Student: A lone phenylalanine sits among the leucines and basic residues of this site on a four helix bundle protein from Robertkochia marina.

The target is: MMMTSRISYPQGNRRAQDLPVYKKAVEIFSMSRELVRLATADKNLLDMSLSRERLDRISSSLLSSSIGLAPSIAMVEGSPDPLMRIKSLRFLQQETGKLQRYCEQIDSRLGHSKTFVKRLQNEIVQFRKLQSHWVGRLRELN

The starting nanobody is: DVQLQESGGGLVQAGGSLRLSCAASGSIDDIFIMGWWRQAPGKEREFVARIIDRTNIALADSVKGRFTISIDSAENTLALQMNRLKPEDTAVYYCFALSTRVYWGQGTQVTVSS

Co-folded model of the target and the binder:
Amino acid sequence: MMMTSRISYPQGNRRAQDLPVYKKAVEIFSMSRELVRLATADKNLLDMSLSRERLDRISSSLLSSSIGLAPSIAMVEGSPDPLMRIKSLRFLQQETGKLQRYCEQIDSRLGHSKTFVKRLQNEIVQFRKLQSHWVGRLRELN
Amino acid sequence: DVQLQESGGGLVQAGGSLRLSCAASGSIDDIFIMGWWRQAPGKEREFVARIIDRTNIALADSVKGRFTISIDSAENTLALQMNRLKPEDTAVYYCFALSTRVYWGQGTQVTVSS
């Protein structure tokens, strides 16, 4: 199903894709996918989750949590149902916390000097800041 | 920034061997994954082999037992030893390195004639 929906009431068309928080979510997914493809020998999610290699299993979890960020933002912006918006926001916050933990697990298992992982951790920190700003704006509009 | 230069490609008969090298330069201290992907004409790039922290090796199923990946003690040069080559191994081989981001070489052509 297409994830596009109307989110702007009096001001015409406003797309979730233009939000800084949405763009950051896409960036986090892109970085997560890149890391996972290179580290797990391009395994699919099922093979990663069943792998004897711990790094592969953590990678499966990282990728899974990163996939849901942008769609959840789009759901919050476009859904007319307040309950669905609340559920989507809670899901987003939970997955963001998981991403932080998975990055910490990957960093600790790979030892010293994993600059890509540290860069991804920083992007997640920035995402949390953008998320807080975005949530504040949503409350002001209603 | 990291620069990667592949070498060692060429034309070889089926059953033959080639050794690819990938020299890394620039900001190399932060590289933690290196490896090879390849792209045959009309196909998407496919994984070949990678090494994490000089010790954790993974190879694609299609090349296990035939290809060996290694990195020398200087940590600047990645090698791919390709034995018992098949026409199906014909592709452009790309070296990659993951540090702050992924860096790719320009590729080196490997052609295996039947």
């Amino acid at each position: 199903m297409m994830m596009t929906s109307r989110i702007s009431y009096p001001q015409g068309n406003r797309r979730a894709q233009d939000l800084p928080v949405y763009k950051k979510a896409v960036e986090i997914f892109s970085m997560s996918r890149e890391l996972v493809r290179l580290a797990t020998a391009d395994k699919n999610l099922l093979d990663m989750s069943l792998s004897r290699e711990r790094l592969d299993r953590i990678s499966s979890s990282l990728l899974s949590s990163s996939i849901g960020l942008a769609p959840s933002i789009a759901m919050v912006e476009g859904s007319p149902d307040p309950l669905m918006r609340i559920k989507s926001l809670r899901f987003l916050q939970q997955e963001t916390g998981k991403l932080q933990r998975y990055c910490e697990q990957i960093d600790s298992r790979l030892g010293h000097s994993k600059t890509f992982v540290k860069r991804l951790q920083n992007e997640i920190v920035q995402f949390r800041k953008l998320q807080s700003h975005w949530v504040g704006r949503l409350r002001e509009l209603n | 920034d990291v620069q990667l230069q592949e070498s060692g490609g060429g034309l070889v008969q089926a059953g033959g061997s080639l050794r690819l090298s990938c020299a890394a330069s620039g900001s190399i201290d932060d590289i933690f994954i290196m490896g090879w992907w390849r792209q045959a004409p009309g196909k998407e790039r496919e994984f070949v082999a990678r090494i994490i922290d000089r010790t954790n090796i993974a190879l694609a199923d299609s090349v296990k037992g035939r290809f060996t990946i290694s990195i020398d003690s200087a940590e600047n040069t990645l090698a791919l030893q390709m034995n018992r080559l098949k026409p199906e191994d014909t592709a452009v081989y790309y070296c990659f390195a993951l540090s702050t981001r992924v860096y790719w070489g320009q590729g080196t052509q490997v052609t295996v004639s039947s």

How do they meet?

Tutor: Every structure and outcome here is a computed prediction, with nothing measured experimentally. Numbering runs sequentially along each chain, without an antibody scheme. That phenylalanine, target Phe116, touches binder Leu98 and shares a backbone hydrogen bond with binder Ser99. Nearby, binder Trp37, Phe96, Leu98 and Val102 gather around target Leu38.

Student: What does arginine in place of the binder's Ile33, in CDR1, do?

Tutor: It is predicted to weaken binding greatly. Isoleucine rests against target Ala39, whereas the mutant cannot be placed reliably. A long, charged side chain probably suits this small nonpolar spot poorly.

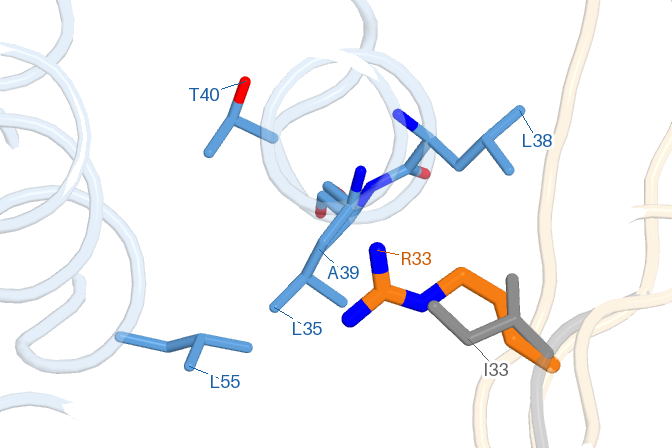
Arginine in place of Ile33, overlaid on the earlier pose near target Leu38 and Ala39, with the old side chain gray, the new orange and target residues blue. In every panel, a dashed line is a polar contact in that particular model; a bond that most other predictions lack is treated as absent in the text.

Student: And lysine in place of Ser99, in CDR3?

Tutor: Predicted binding is about unchanged, so the starting design remains the current lead. The backbone bond to target Phe116 persists. Another forms to target Thr115, but binder Asp30 and Thr100 lose contact with that threonine.

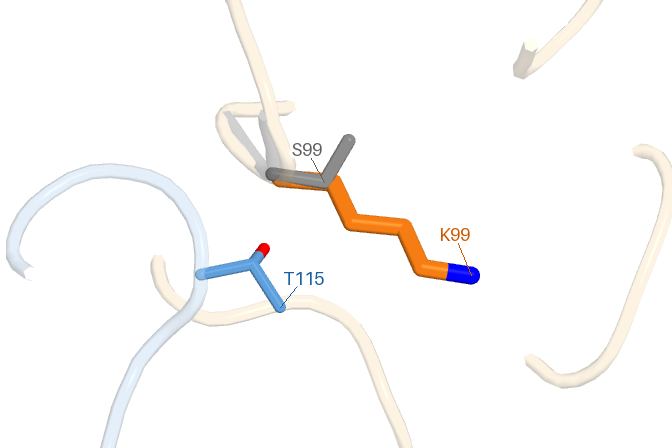
Lysine in place of Ser99, beside target Thr115.

Student: What about glutamine in place of Leu98?

Tutor: This mutant badly underperforms in silico. Leucine lies against target Leu38 and Phe116; with glutamine, no dependable arrangement emerges. Burying a polar amide there is probably costly.

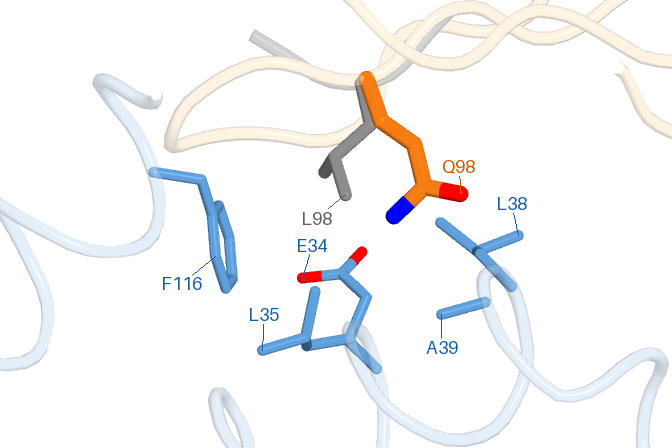
Glutamine in place of Leu98, overlaid on the earlier pose near target Leu38 and Phe116.

Student: Suppose CDR3 takes aspartate in place of Thr100 and glycine in place of Arg101?

Tutor: The pair is predicted to strengthen binding, and both edits enter the current lead. Position 100 still touches target Thr115 and bonds through its backbone to target Arg119, while position 101 stays peripheral. Less positive charge may suit this basic site, but neither edit can be credited alone.

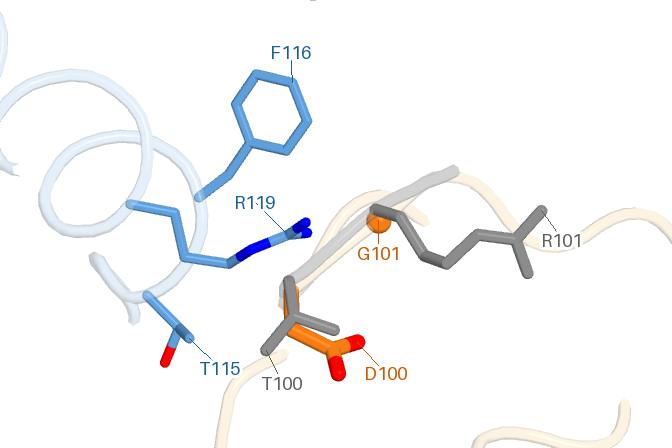
Aspartate in place of Thr100 and glycine in place of Arg101, near target Thr115, Phe116 and Arg119.

Student: And aspartate in place of Asn56, in CDR2?

Tutor: It outperforms by a wide margin in silico and becomes the current lead. Asparagine only grazes target Glu53, whereas aspartate forms a salt bridge with target Arg109, the likely source of the gain. Binder Phe32 and Asp53 also engage target Lys114, and binder Leu98 reaches target Leu35.

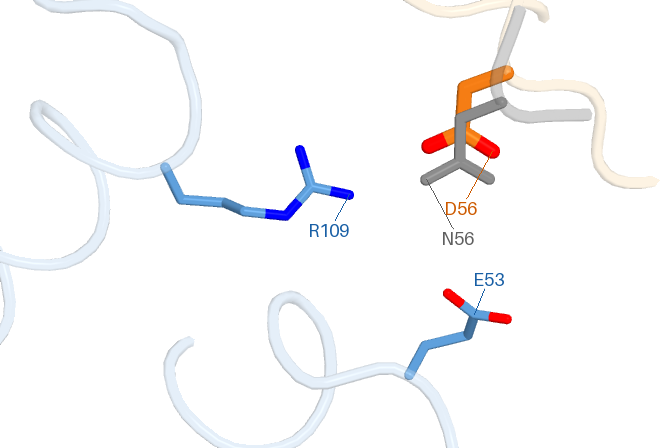
Aspartate in place of Asn56, with target Glu53 and Arg109.

Student: How does glutamate in place of Ser99 fare?

Tutor: It is predicted to weaken binding. The backbone bond survives, but binder Asp30 loses its hydrogen bond to target Thr115, and binder Phe32 shifts from target Phe116 to Val117. Negative charge apparently does not help everywhere.

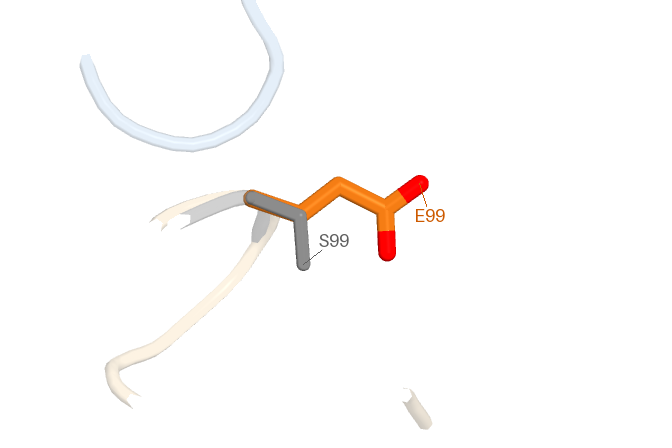
Glutamate in place of Ser99, with no target residue near enough to draw.

Student: What about leucine in place of Phe32, in CDR1?

Tutor: It underperforms heavily in silico. The ring spans target Leu35, Leu110, Lys114 and Phe116; leucine keeps only Leu110 and Lys114. Neighbouring binder residues gain hydrogen bonds, which seemingly cannot replace that broad nonpolar coverage.

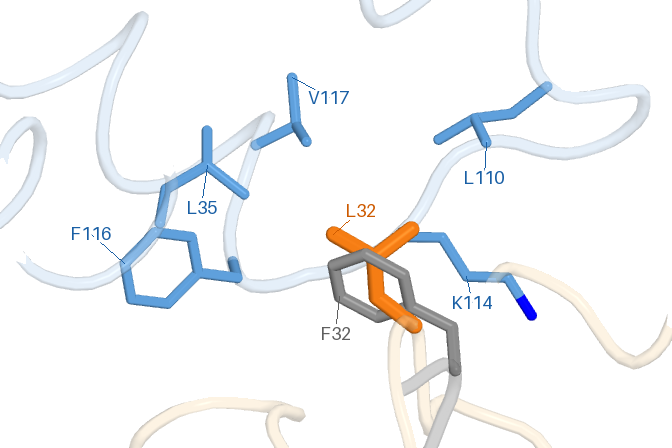
Leucine in place of Phe32, among target Leu35, Leu110, Lys114 and Phe116.

Student: And leucine in place of Phe32 together with glutamate in place of Ser99?

Tutor: Binding is predicted to weaken sharply. Leucine retains target Phe116 here but still misses Leu35. Glutamate keeps the backbone bond, while binder Trp37 leaves target Leu38. Each edit is also unfavourable alone.

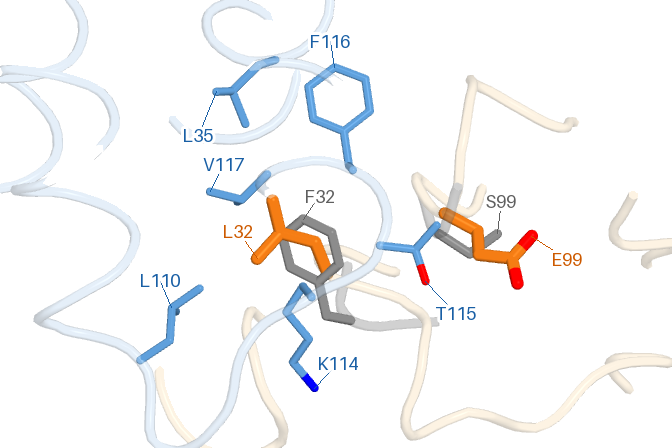
Leucine in place of Phe32 and glutamate in place of Ser99, near target Leu35, Leu110 and Phe116.

Student: What happens with leucine in place of Ile52, in CDR2?

Tutor: The mutant falls far behind in silico. Isoleucine sits against target Ala39, while leucine merely skims target Leu55 and Leu110, and binder Phe32 loses target Phe116. Since these side chains are isomers, their branching probably matters.

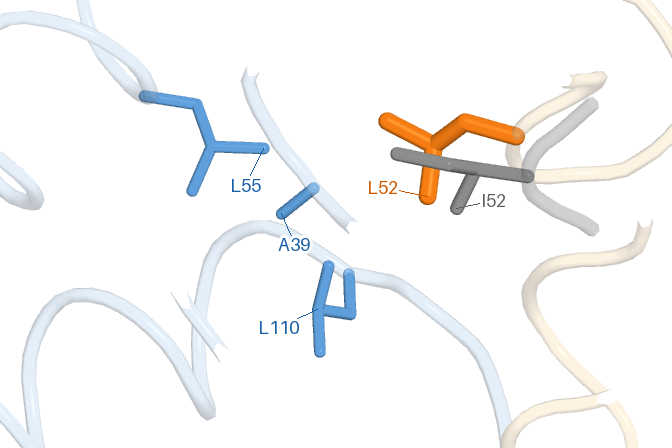
Leucine in place of Ile52, with target Ala39, Leu55 and Leu110.

Student: And leucine in place of Val102, in CDR3?

Tutor: A large weakening of binding is predicted. Valine touches target Glu34 and Leu38, leucine only Glu34. Binder Ile33 and Ile52 both leave target Ala39, suggesting that the extra bulk shifts the nanobody.

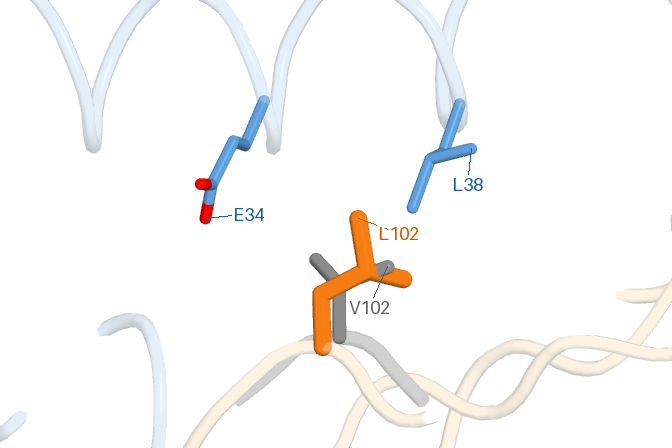
Leucine in place of Val102, beside target Glu34 and Leu38.

Student: How about arginine in place of Ile52?

Tutor: It strongly underperforms in silico. Arginine trades target Ala39 for contact with target Leu55 and salt bridges to target Glu53 and Asp56. However, the binder's own Asp56 now lies near the like-charged Glu53, and binder Phe32 loses target Leu35 and Lys114. Those costs seem to outweigh the bridges.

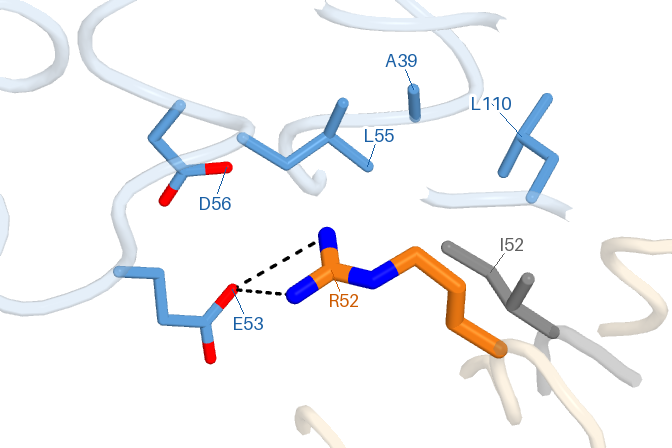
Arginine in place of Ile52, near target Ala39, Glu53, Leu55 and Asp56.

Student: What of leucine in place of both Phe32 and Val102?

Tutor: Together they are predicted to weaken binding greatly, as each does separately. Position 32 loses target Leu35 and Phe116, position 102 hardly reaches target Glu34 and Leu38, and binder Asp53 loses its salt bridge.

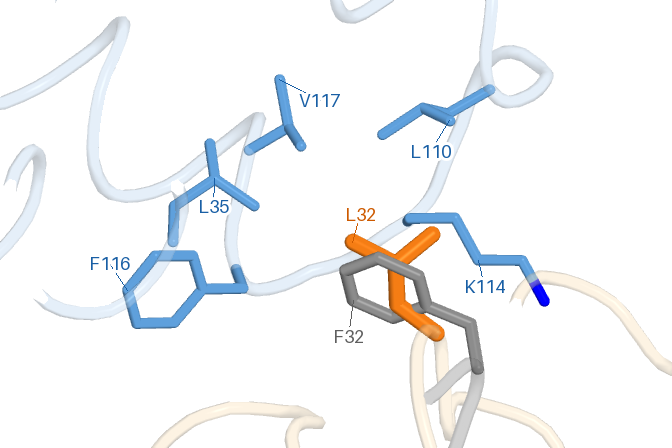
Leucine in place of Phe32, near target Leu35, Lys114 and Phe116.

Student: And glutamate in place of Asp100?

Tutor: It underperforms the current lead in silico. The charge and the backbone bond to target Arg119 remain, and glutamate adds a contact with target Thr115 that the current lead lacks. The contacts do not explain this loss.

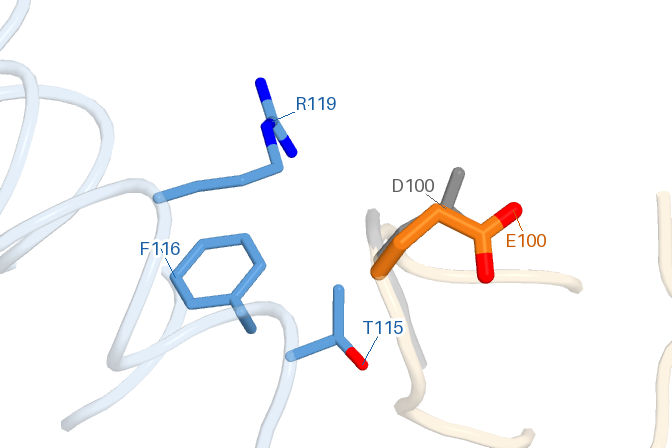
Glutamate in place of Asp100, with target Thr115, Phe116 and Arg119.

Student: Suppose leucine goes in place of both Ile52 and Val102?

Tutor: Predicted binding is much weaker. Position 52 keeps target Ala39 and adds Leu110, but position 102 largely withdraws from target Glu34 and Leu38. As in the other Leu102 mutants, binder Ile33, Phe47 and Arg50 find new partners, again suggesting a shifted fit.

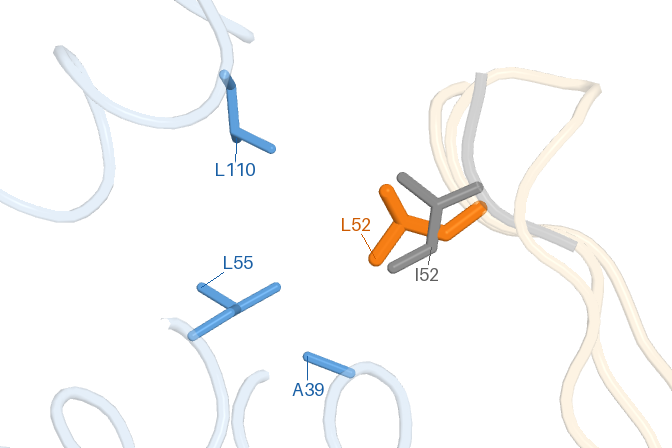
Leucine in place of Ile52, beside target Ala39, Leu55 and Leu110.

Student: What does asparagine in place of Asp53, in CDR2, do?

Tutor: It is predicted to weaken binding severely. The salt bridge to target Lys114 gives way to hydrogen bonds with that lysine and the backbone of target Leu110, while binder Phe32 and Leu98 lose target Leu35. With shape nearly unchanged, the missing charge is the likely cause.

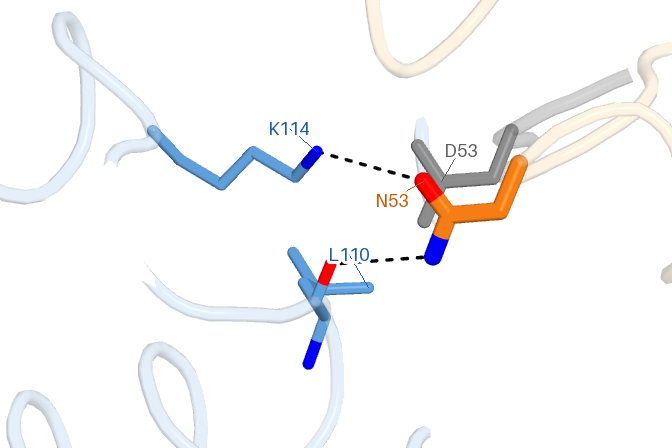
Asparagine in place of Asp53, with target Leu110 and Lys114.

Student: And valine in place of Ile28, in CDR1, with leucine in place of Ile52?

Tutor: This mutant underperforms greatly in silico. Neither residue at position 28 makes lasting contact, and position 52 still meets target Ala39, though binder Leu98 loses target Leu35. Leu52 alone does similar harm, so valine's effect is unclear.

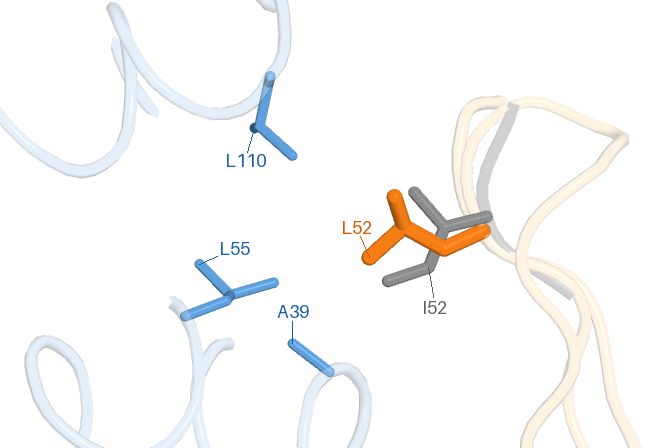
Leucine in place of Ile52, near target Ala39, Leu55 and Leu110.

Student: How about leucine in place of Ile52 with glutamate in place of Ser99?

Tutor: The combination is predicted to weaken binding, though less than Leu52 alone. Leucine keeps target Ala39 and adds Leu55, and glutamate retains the backbone bond, but binder Phe32 loses target Lys114 and Phe116. A new hydrogen bond from binder Arg54 to target His112 may soften the loss.

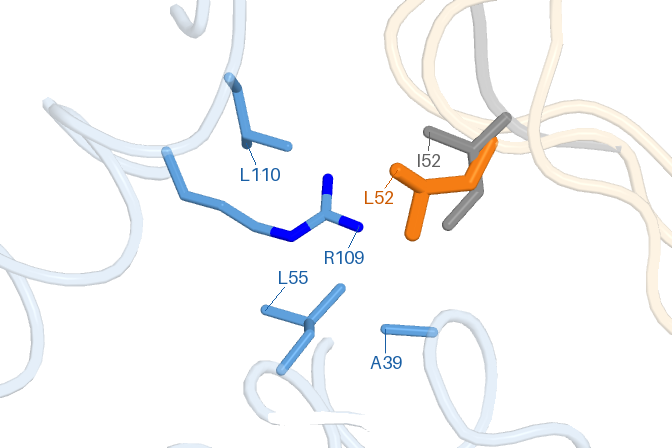
Leucine in place of Ile52, among target Ala39, Leu55, Arg109 and Leu110.

Student: Which design is best overall?

Tutor: The one carrying aspartate in place of Asn56, aspartate in place of Thr100 and glycine in place of Arg101. It far outperforms the start in silico, with a confidently modelled interface.

Its sequence is: DVQLQESGGGLVQAGGSLRLSCAASGSIDDIFIMGWWRQAPGKEREFVARIIDRTDIALADSVKGRFTISIDSAENTLALQMNRLKPEDTAVYYCFALSDGVYWGQGTQVTVSS

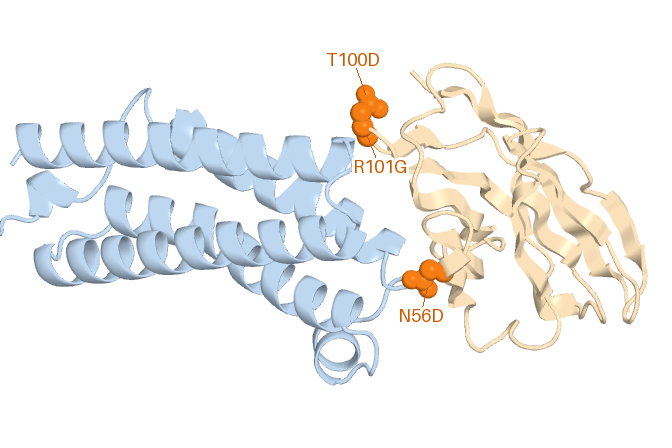
The whole final complex, with the target pale blue, the binder pale orange and side chains that differ from the start as orange spheres.

Student: So what does this target want from a binder?

Tutor: The predictions favor a closely fitted nonpolar core. On the binder, that means an aromatic ring at 32 spanning target Leu35, Leu110 and Phe116, isoleucines at 33 and 52 against target Ala39, and leucine at 98 and compact valine at 102 against target Leu38. Binder Trp37 and Phe96 also line this patch but are untested.

Around that core, they favor aspartates at 53 and 56, paired with target Lys114 and Arg109, and binder Asp100 together with Gly101. Position 99 bonds through its backbone and accepts serine or lysine. They disfavor glutamate at 99 or 100, polar or charged replacements in the core, and even leucine at 32, 52 or 102, where shape appears to count as well as hydrophobicity.